Target, a hemerythrin-like domain-containing protein from Synechococcus: MPRAWEQKEALLEQQHNQLEQGLEDLIAGGSEPSHLPKMMHLIQKLKLHLRLEERWLSEAGCLCQGHRLSHQELLGSIEQQLPQCLNHGGLRLNLLMDVQQWFYQHRHGADAIAYARAKATQLVKQ

Starting minibinder, 83 residues: MTTAEKLIKLLKRIMKEGSTEETDEELIRLLEKLIDEPEATGEELFRVIMKLIKTLMSVDIEIPAFKKIEKLLDKLMDKEAAQ

This is the structural model for those sequences.
Amino acid sequence: MPRAWEQKEALLEQQHNQLEQGLEDLIAGGSEPSHLPKMMHLIQKLKLHLRLEERWLSEAGCLCQGHRLSHQELLGSIEQQLPQCLNHGGLRLNLLMDVQQWFYQHRHGADAIAYARAKATQLVKQ
Amino acid sequence: MTTAEKLIKLLKRIMKEGSTEETDEELIRLLEKLIDEPEATGEELFRVIMKLIKTLMSVDIEIPAFKKIEKLLDKLMDKEAAQ
């Protein structure tokens, strides 16, 4: 059942684990300029994850406006801060730590609620 | 083999062996082909998108591939809206 919510949830949770690990690795590596390409890749992976999450939660009827707005606010904040980070390792580290804190709170708050509702909706349809 | 089947095979290889300049170039070429194919089914698009995201999250592939995922997602949504 390639479009069952369970398959989509499993991929989204794998993405959660990979993004958390990537954030932790970059933060542990500090402010080295050689980390800028890795940071840019991580930001792109995060954008992709949030887009996919929105599409699949919306398919399940479980994406509220506040959840979508929180994604837009994070991505907007990253875009606003990113140009300043290019030559400032301390600002890069601060951005990564802010994203890490946001991601943890989001994963265990809005995501946990939305995923539980989506799973319940799919079980009723069975 | 369909374009989707070629992509799945290439992505499995990249997952196992890592990316190279040659595999990244072929990946982009096949993605562009799939984006343009009117006959690609929603099931094929979904399978490729799922595998592609998983691969890109695990292997550092060049950034242009992320833009192609965006186009494939739009195509999938258009087909699902149509039925």

The target site is mostly helical, with nonpolar Leu11, Leu19, Leu48, Leu52 and Trp56 among polar residues such as His41, Gln44, Lys45, Arg51 and Arg55. All structures and outcomes here are computed, not measured. Each trial edits the parent sequence, the best design so far, and only improvements carry forward.

## Trial 1

Is the p.Glu43Val, p.Asp60Gly variant predicted to be better, worse or tied?

Result: Worse. Neither the starting binder nor this variant, altered in helix 3 and the following loop, docks reliably, so contacts offer no explanation.

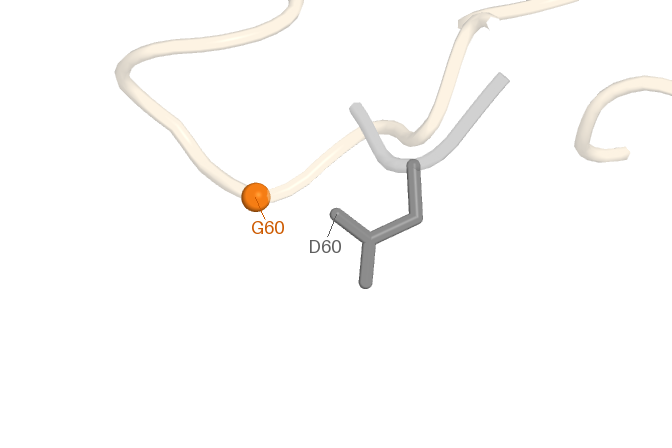
The p.Asp60Gly swap, old binder overlaid on the new pose, with the old side chain gray, the new orange, and no target residue (otherwise blue) in range. The close-ups each come from a single predicted structure, whose polar contacts are dashed; some don't hold up in repeat predictions, and the text doesn't count them.

## Trial 2

How would a binder carrying p.Ser58Lys and p.Ala81Lys fare?

Result: Likely better, and both swaps stay. A credible pose emerges, with binder Lys58 (helix 3) grazing target Gln14 and Gln18 and binder Lys81 (helix 4) making no lasting contact. Such light contact leaves the gain unexplained.

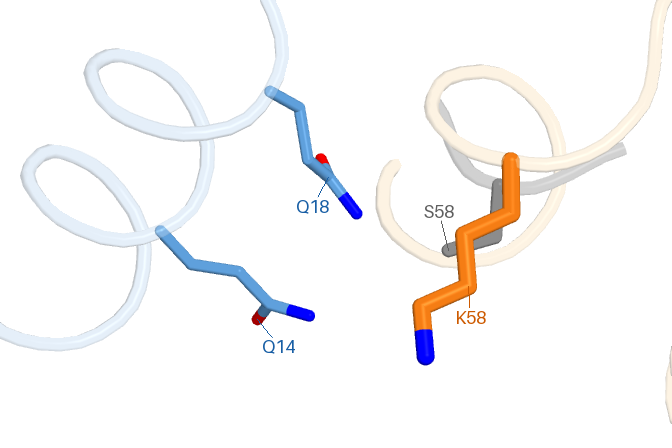
The p.Ser58Lys swap with target Gln14 and Gln18.

## Trial 3

What, briefly, is the predicted consequence of p.Met57Val with p.Lys58Glu?

Result: Steep decline. Binder Met57 previously lay against target Gln15, Gln18, Leu19 and Lys45, and now no reliable pose remains. Valine's shorter reach or the neighboring charge reversal could be responsible.

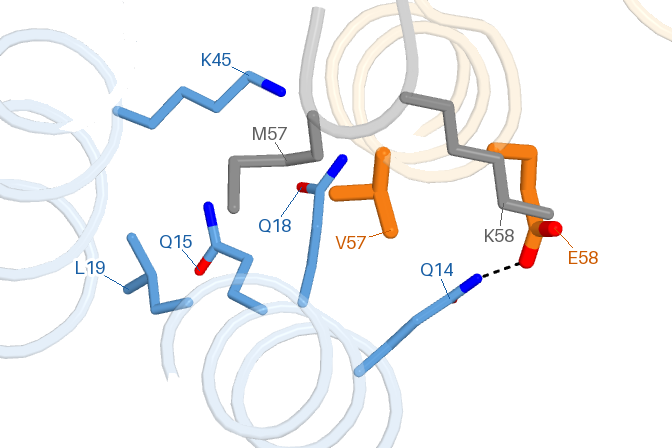
The p.Met57Val and p.Lys58Glu swaps with target Gln14, Gln15, Gln18, Leu19 and Lys45.

## Trial 4

Does the p.Met50Glu, p.Phe66Glu variant lose predicted affinity?

Result: No, it is predicted to gain greatly, and becomes the parent sequence. Binder position 50 (helix 3) leaves target Trp56 and only brushes Leu11, while binder position 66 (helix 4) loosens against target Gln44 and Leu48. Binder Glu80 trades a salt bridge to target Arg3 for contact with Met1. These mostly reduced contacts do not explain the gain.

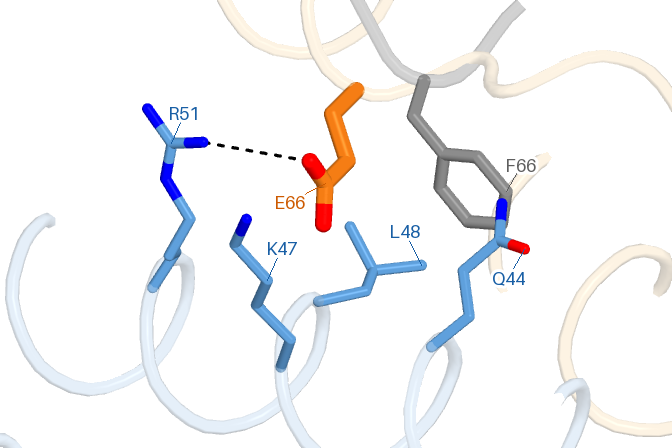
Overlay of p.Phe66Glu with target Gln44, Lys47, Leu48 and Arg51.

## Trial 5

Suppose p.Glu66Phe and p.Glu80Ala are introduced. What happens to binding?

Result: It likely improves greatly, and both swaps stay. The restored ring rests on target Gln44 and Leu48, while alanine removes a negative charge near target Glu59. Better burial and less repulsion may both help. Binder Ile53 also gains contact with target Trp56.

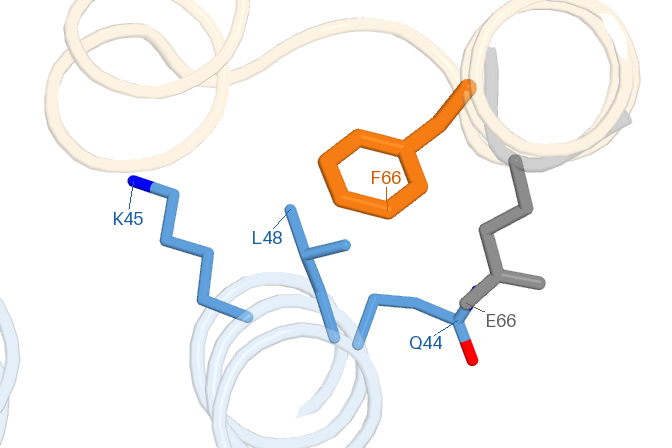
Overlay of p.Glu66Phe with target Gln44, Lys45 and Leu48.

## Trial 6

Is there any benefit from p.Phe46Met with p.Glu50Lys?

Result: Neither benefit nor harm is predicted, so the parent sequence stands. Binder position 46 lets go of target Arg3 and Leu11, and the new lysine only skims target Gln7 and Leu11. These helix 3 contacts appear dispensable.

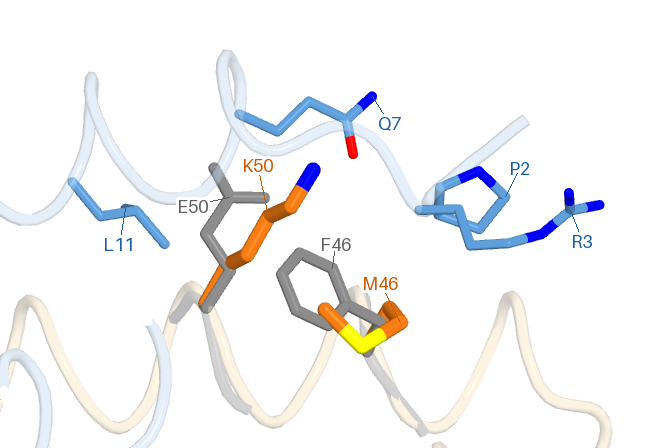
The p.Phe46Met and p.Glu50Lys swaps with target Pro2, Arg3, Gln7 and Leu11.

## Trial 7

Is p.Glu39Asp with p.Gln83Asn better, worse or tied?

Result: A predicted tie. Neither binder loop position engages the target steadily before or after, which probably explains why shorter side chains matter little.

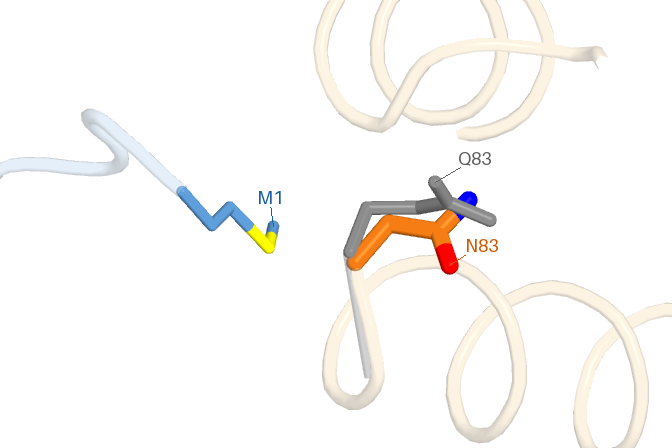
The p.Gln83Asn swap with target Met1.

## Trial 8

Were the binder to carry p.Met57Ser and p.Lys67Gln, how would it fare?

Result: Likely on par with the parent sequence. Serine gives up methionine's broad packing but hydrogen-bonds to target Gln15, and binder Lys58 gains a backbone hydrogen bond with target Lys45, perhaps compensating. Binder position 67 still just grazes target Gln44.

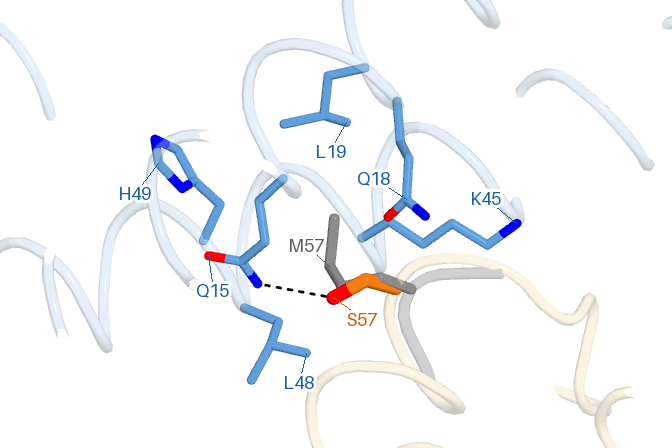
The p.Met57Ser swap with target Gln15, Leu19, Lys45 and Leu48.

## Trial 9

What is expected from p.Lys54Ser with p.Asp60Ala?

Result: Decline. Serine loses lysine's contact with target Leu11. In the binder loop, alanine still meets target His41 but cannot keep aspartate's salt bridge to target Lys45. Either loss could matter.

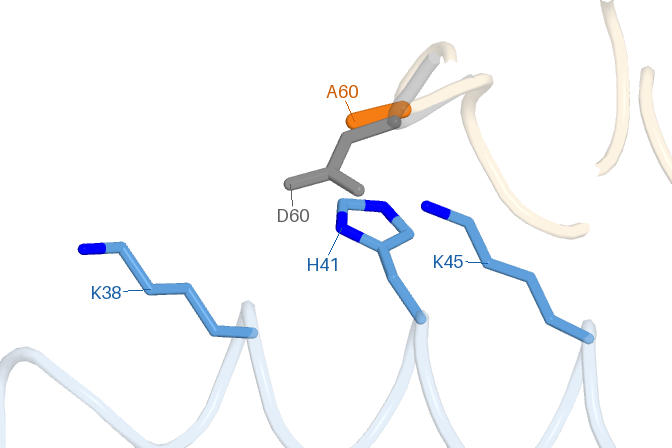
The p.Asp60Ala swap with target Lys38, His41 and Lys45.

## Trial 10

Do p.Lys58Ser and p.Met77Phe cost affinity?

Result: Yes, a large loss is predicted. Binder Met77 (helix 4) nestles against target Leu52, Arg55 and Trp56, whereas phenylalanine meets target Arg51 in a shifted pose. The rigid ring may fit poorly, though serine also loses light contacts with target Gln18 and Lys45.

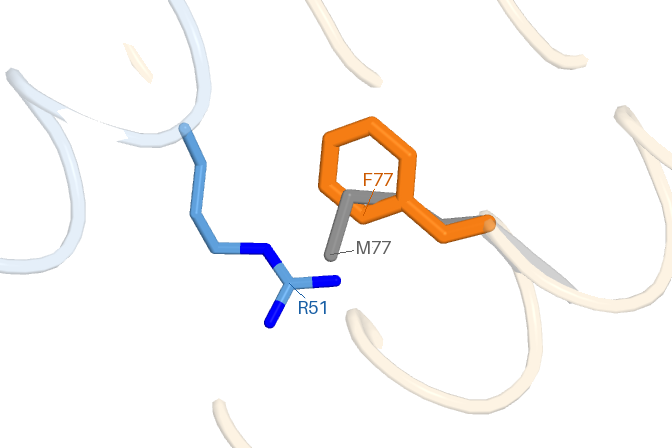
Overlay of p.Met77Phe with target Arg51.

## Trial 11

Suppose the binder takes p.Phe66Tyr and p.Ala80Glu. What follows?

Result: Binding probably weakens sharply. Tyrosine lies against target His41, Gln44 and Lys45, leaving Leu48, and glutamate returns near target Glu59. The hydroxyl may favor polar neighbors, and the like charges may repel.

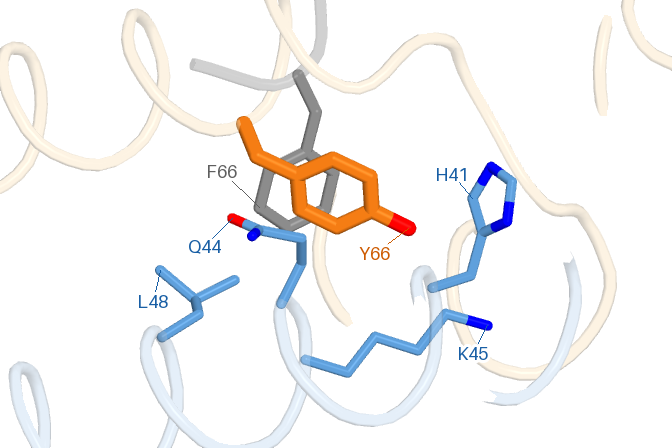
The p.Phe66Tyr swap with target His41, Gln44, Lys45 and Leu48.

## Trial 12

Does binding benefit from p.Lys54Tyr with p.Met57Arg?

Result: No, the pair is a major predicted liability. Tyrosine loses the contact with target Leu11. Arginine hydrogen-bonds to target Gln14 but abandons Leu19 and Leu48. Since serine at binder position 57 is tolerated, arginine's charge and bulk, or the tyrosine, may matter more than lost methionine packing.

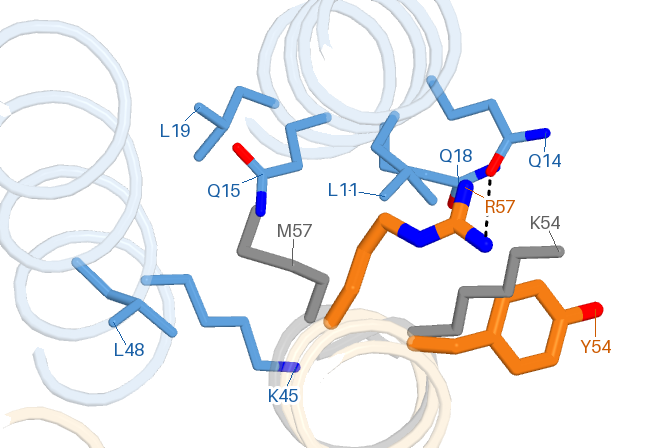
The p.Lys54Tyr and p.Met57Arg swaps with target Leu11, Gln14, Leu19 and Leu48.

## Trial 13

Better, worse or tied: where does p.Glu50Trp with p.Met77Glu fall?

Result: Far worse, by prediction. The pose moves, with tryptophan against target Lys8, Leu11, Leu12 and Leu52. Binder Glu77 forms a salt bridge with target Arg51 but leaves Leu52, Arg55 and Trp56. The new contacts apparently cannot replace the original fit.

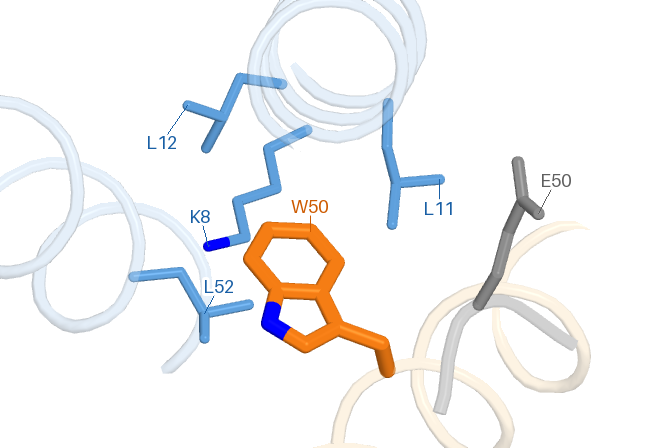
The p.Glu50Trp swap with target Lys8, Leu11, Leu12 and Leu52.

## Trial 14

How would p.Glu62Val with p.Asp78Glu compare with the parent sequence?

Result: Likely much worse. Binder position 78 (helix 4) loses its salt bridge to target Arg55, valine drops a faint contact with target His41, and the binder repositions. Glutamate retains aspartate's charge, so the bridge may depend on side-chain length.

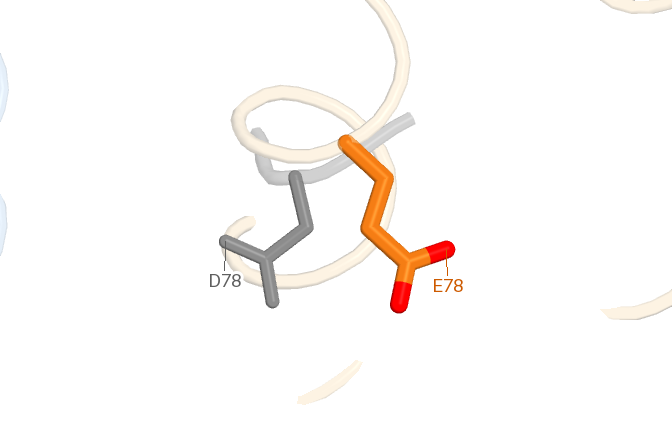
Overlay of p.Asp78Glu, with no target residue near enough to draw.

## Trial 15

Which word describes the predicted effect of p.Ile61Thr with p.Glu62Arg?

Result: Decline. Binder position 61 loses its backbone hydrogen bond with target His41, arginine merely brushes target Gln44, and the pose changes. The swaps may reshape the loop that positions this bond.

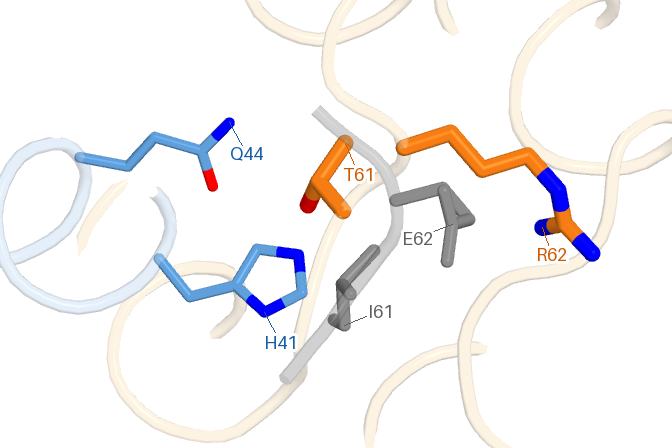
The p.Ile61Thr and p.Glu62Arg swaps with target His41 and Gln44.

## Trial 16

Is affinity lost with p.Leu56Tyr and p.Phe66Asn?

Result: Yes, predicted affinity falls steeply. Both binder positions give up target Leu48 as the pose shifts. Tyrosine makes a backbone hydrogen bond with target Lys45 and asparagine retains target Gln44, but these seem poor substitutes for nonpolar packing.

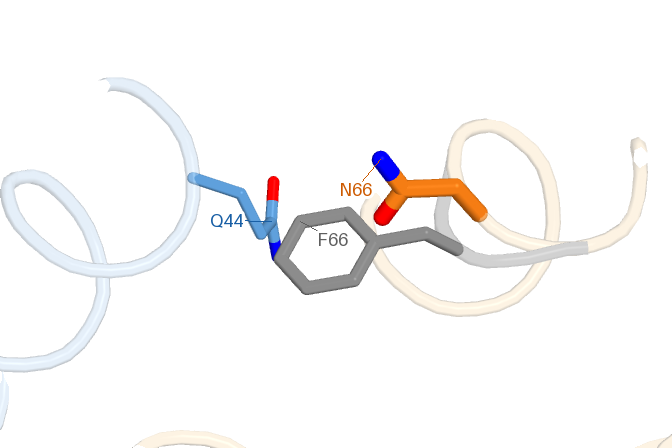
Overlay of p.Phe66Asn with target Gln44.

## Trial 17

If p.Ile53His and p.Phe66Thr are introduced, what happens to binding?

Result: It probably weakens. In binder helix 3, histidine keeps target Leu52 but exchanges Trp56 for Leu48. Threonine leaves target Leu48 and scarcely reaches Gln44. Both replacements are more polar, which may suit this greasy patch less.

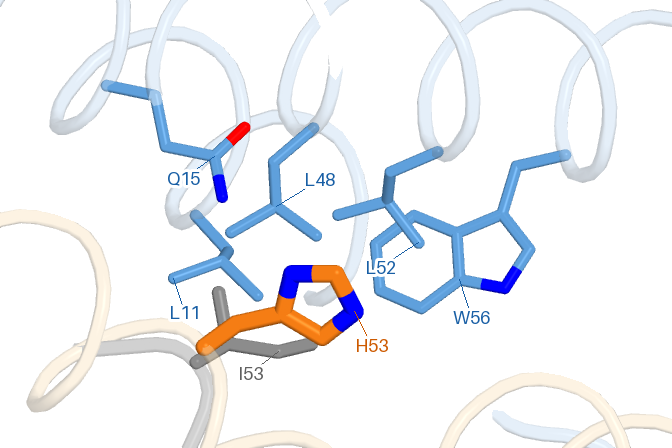
The p.Ile53His swap with target Leu48, Leu52 and Trp56.

## Trial 18

Is anything gained from p.Met57Tyr with p.Glu62Thr?

Result: No predicted benefit, and no harm. Tyrosine keeps methionine's packing partners and adds hydrogen bonds to the backbone of target Lys45 and His49, while threonine still skims target His41. Binder Leu56 loses target Leu48, possibly offsetting the new bonds.

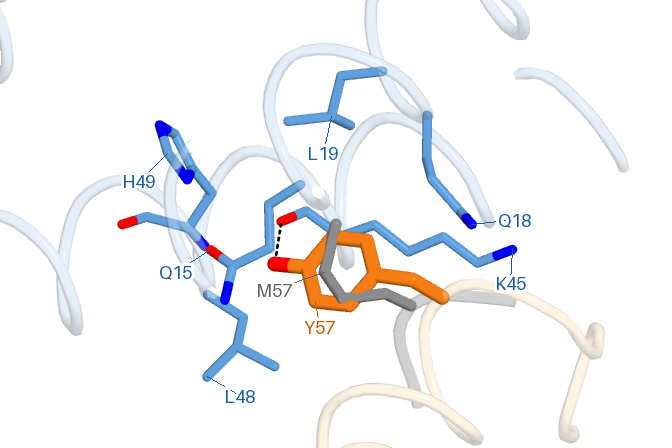
The p.Met57Tyr swap with target Gln15, Leu19, Lys45, Leu48 and His49.

## What the target wants

The best design comes from trial 5. It differs from the start by p.Met50Glu, p.Ser58Lys, p.Glu80Ala and p.Ala81Lys, and is predicted to be far better, with a confidently modelled interface.

Final sequence: MTTAEKLIKLLKRIMKEGSTEETDEELIRLLEKLIDEPEATGEELFRVIEKLIKTLMKVDIEIPAFKKIEKLLDKLMDKAKAQ

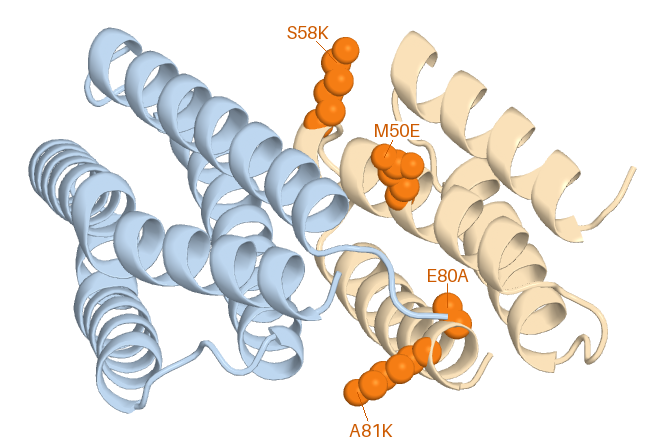
The final complex, target pale blue and binder pale orange, with side chains that differ from the start as orange spheres.

The predictions favor a nonpolar core on binder helices 3 and 4: Ile53 and flexible Met77 against target Leu52 and Trp56, and binder Leu56 and Phe66 against target Leu48. Around it, binder Asp60 pairs with target Lys45, binder Glu70 and Asp74 with target Arg51, and binder Asp78 with target Arg55. Binder Ile61 adds a backbone hydrogen bond with target His41.

On the binder, they also favor lysine at 58 and alanine at 80, and tolerate methionine at 46, glutamate or lysine at 50, and methionine, serine or tyrosine at 57. They disfavor variants with valine or arginine at 57, phenylalanine or glutamate at 77, polar replacements in the final core, broken salt bridges at 60 or 78, or an acid near target Glu59. Because every trial pairs two swaps, each single-position preference remains an inference.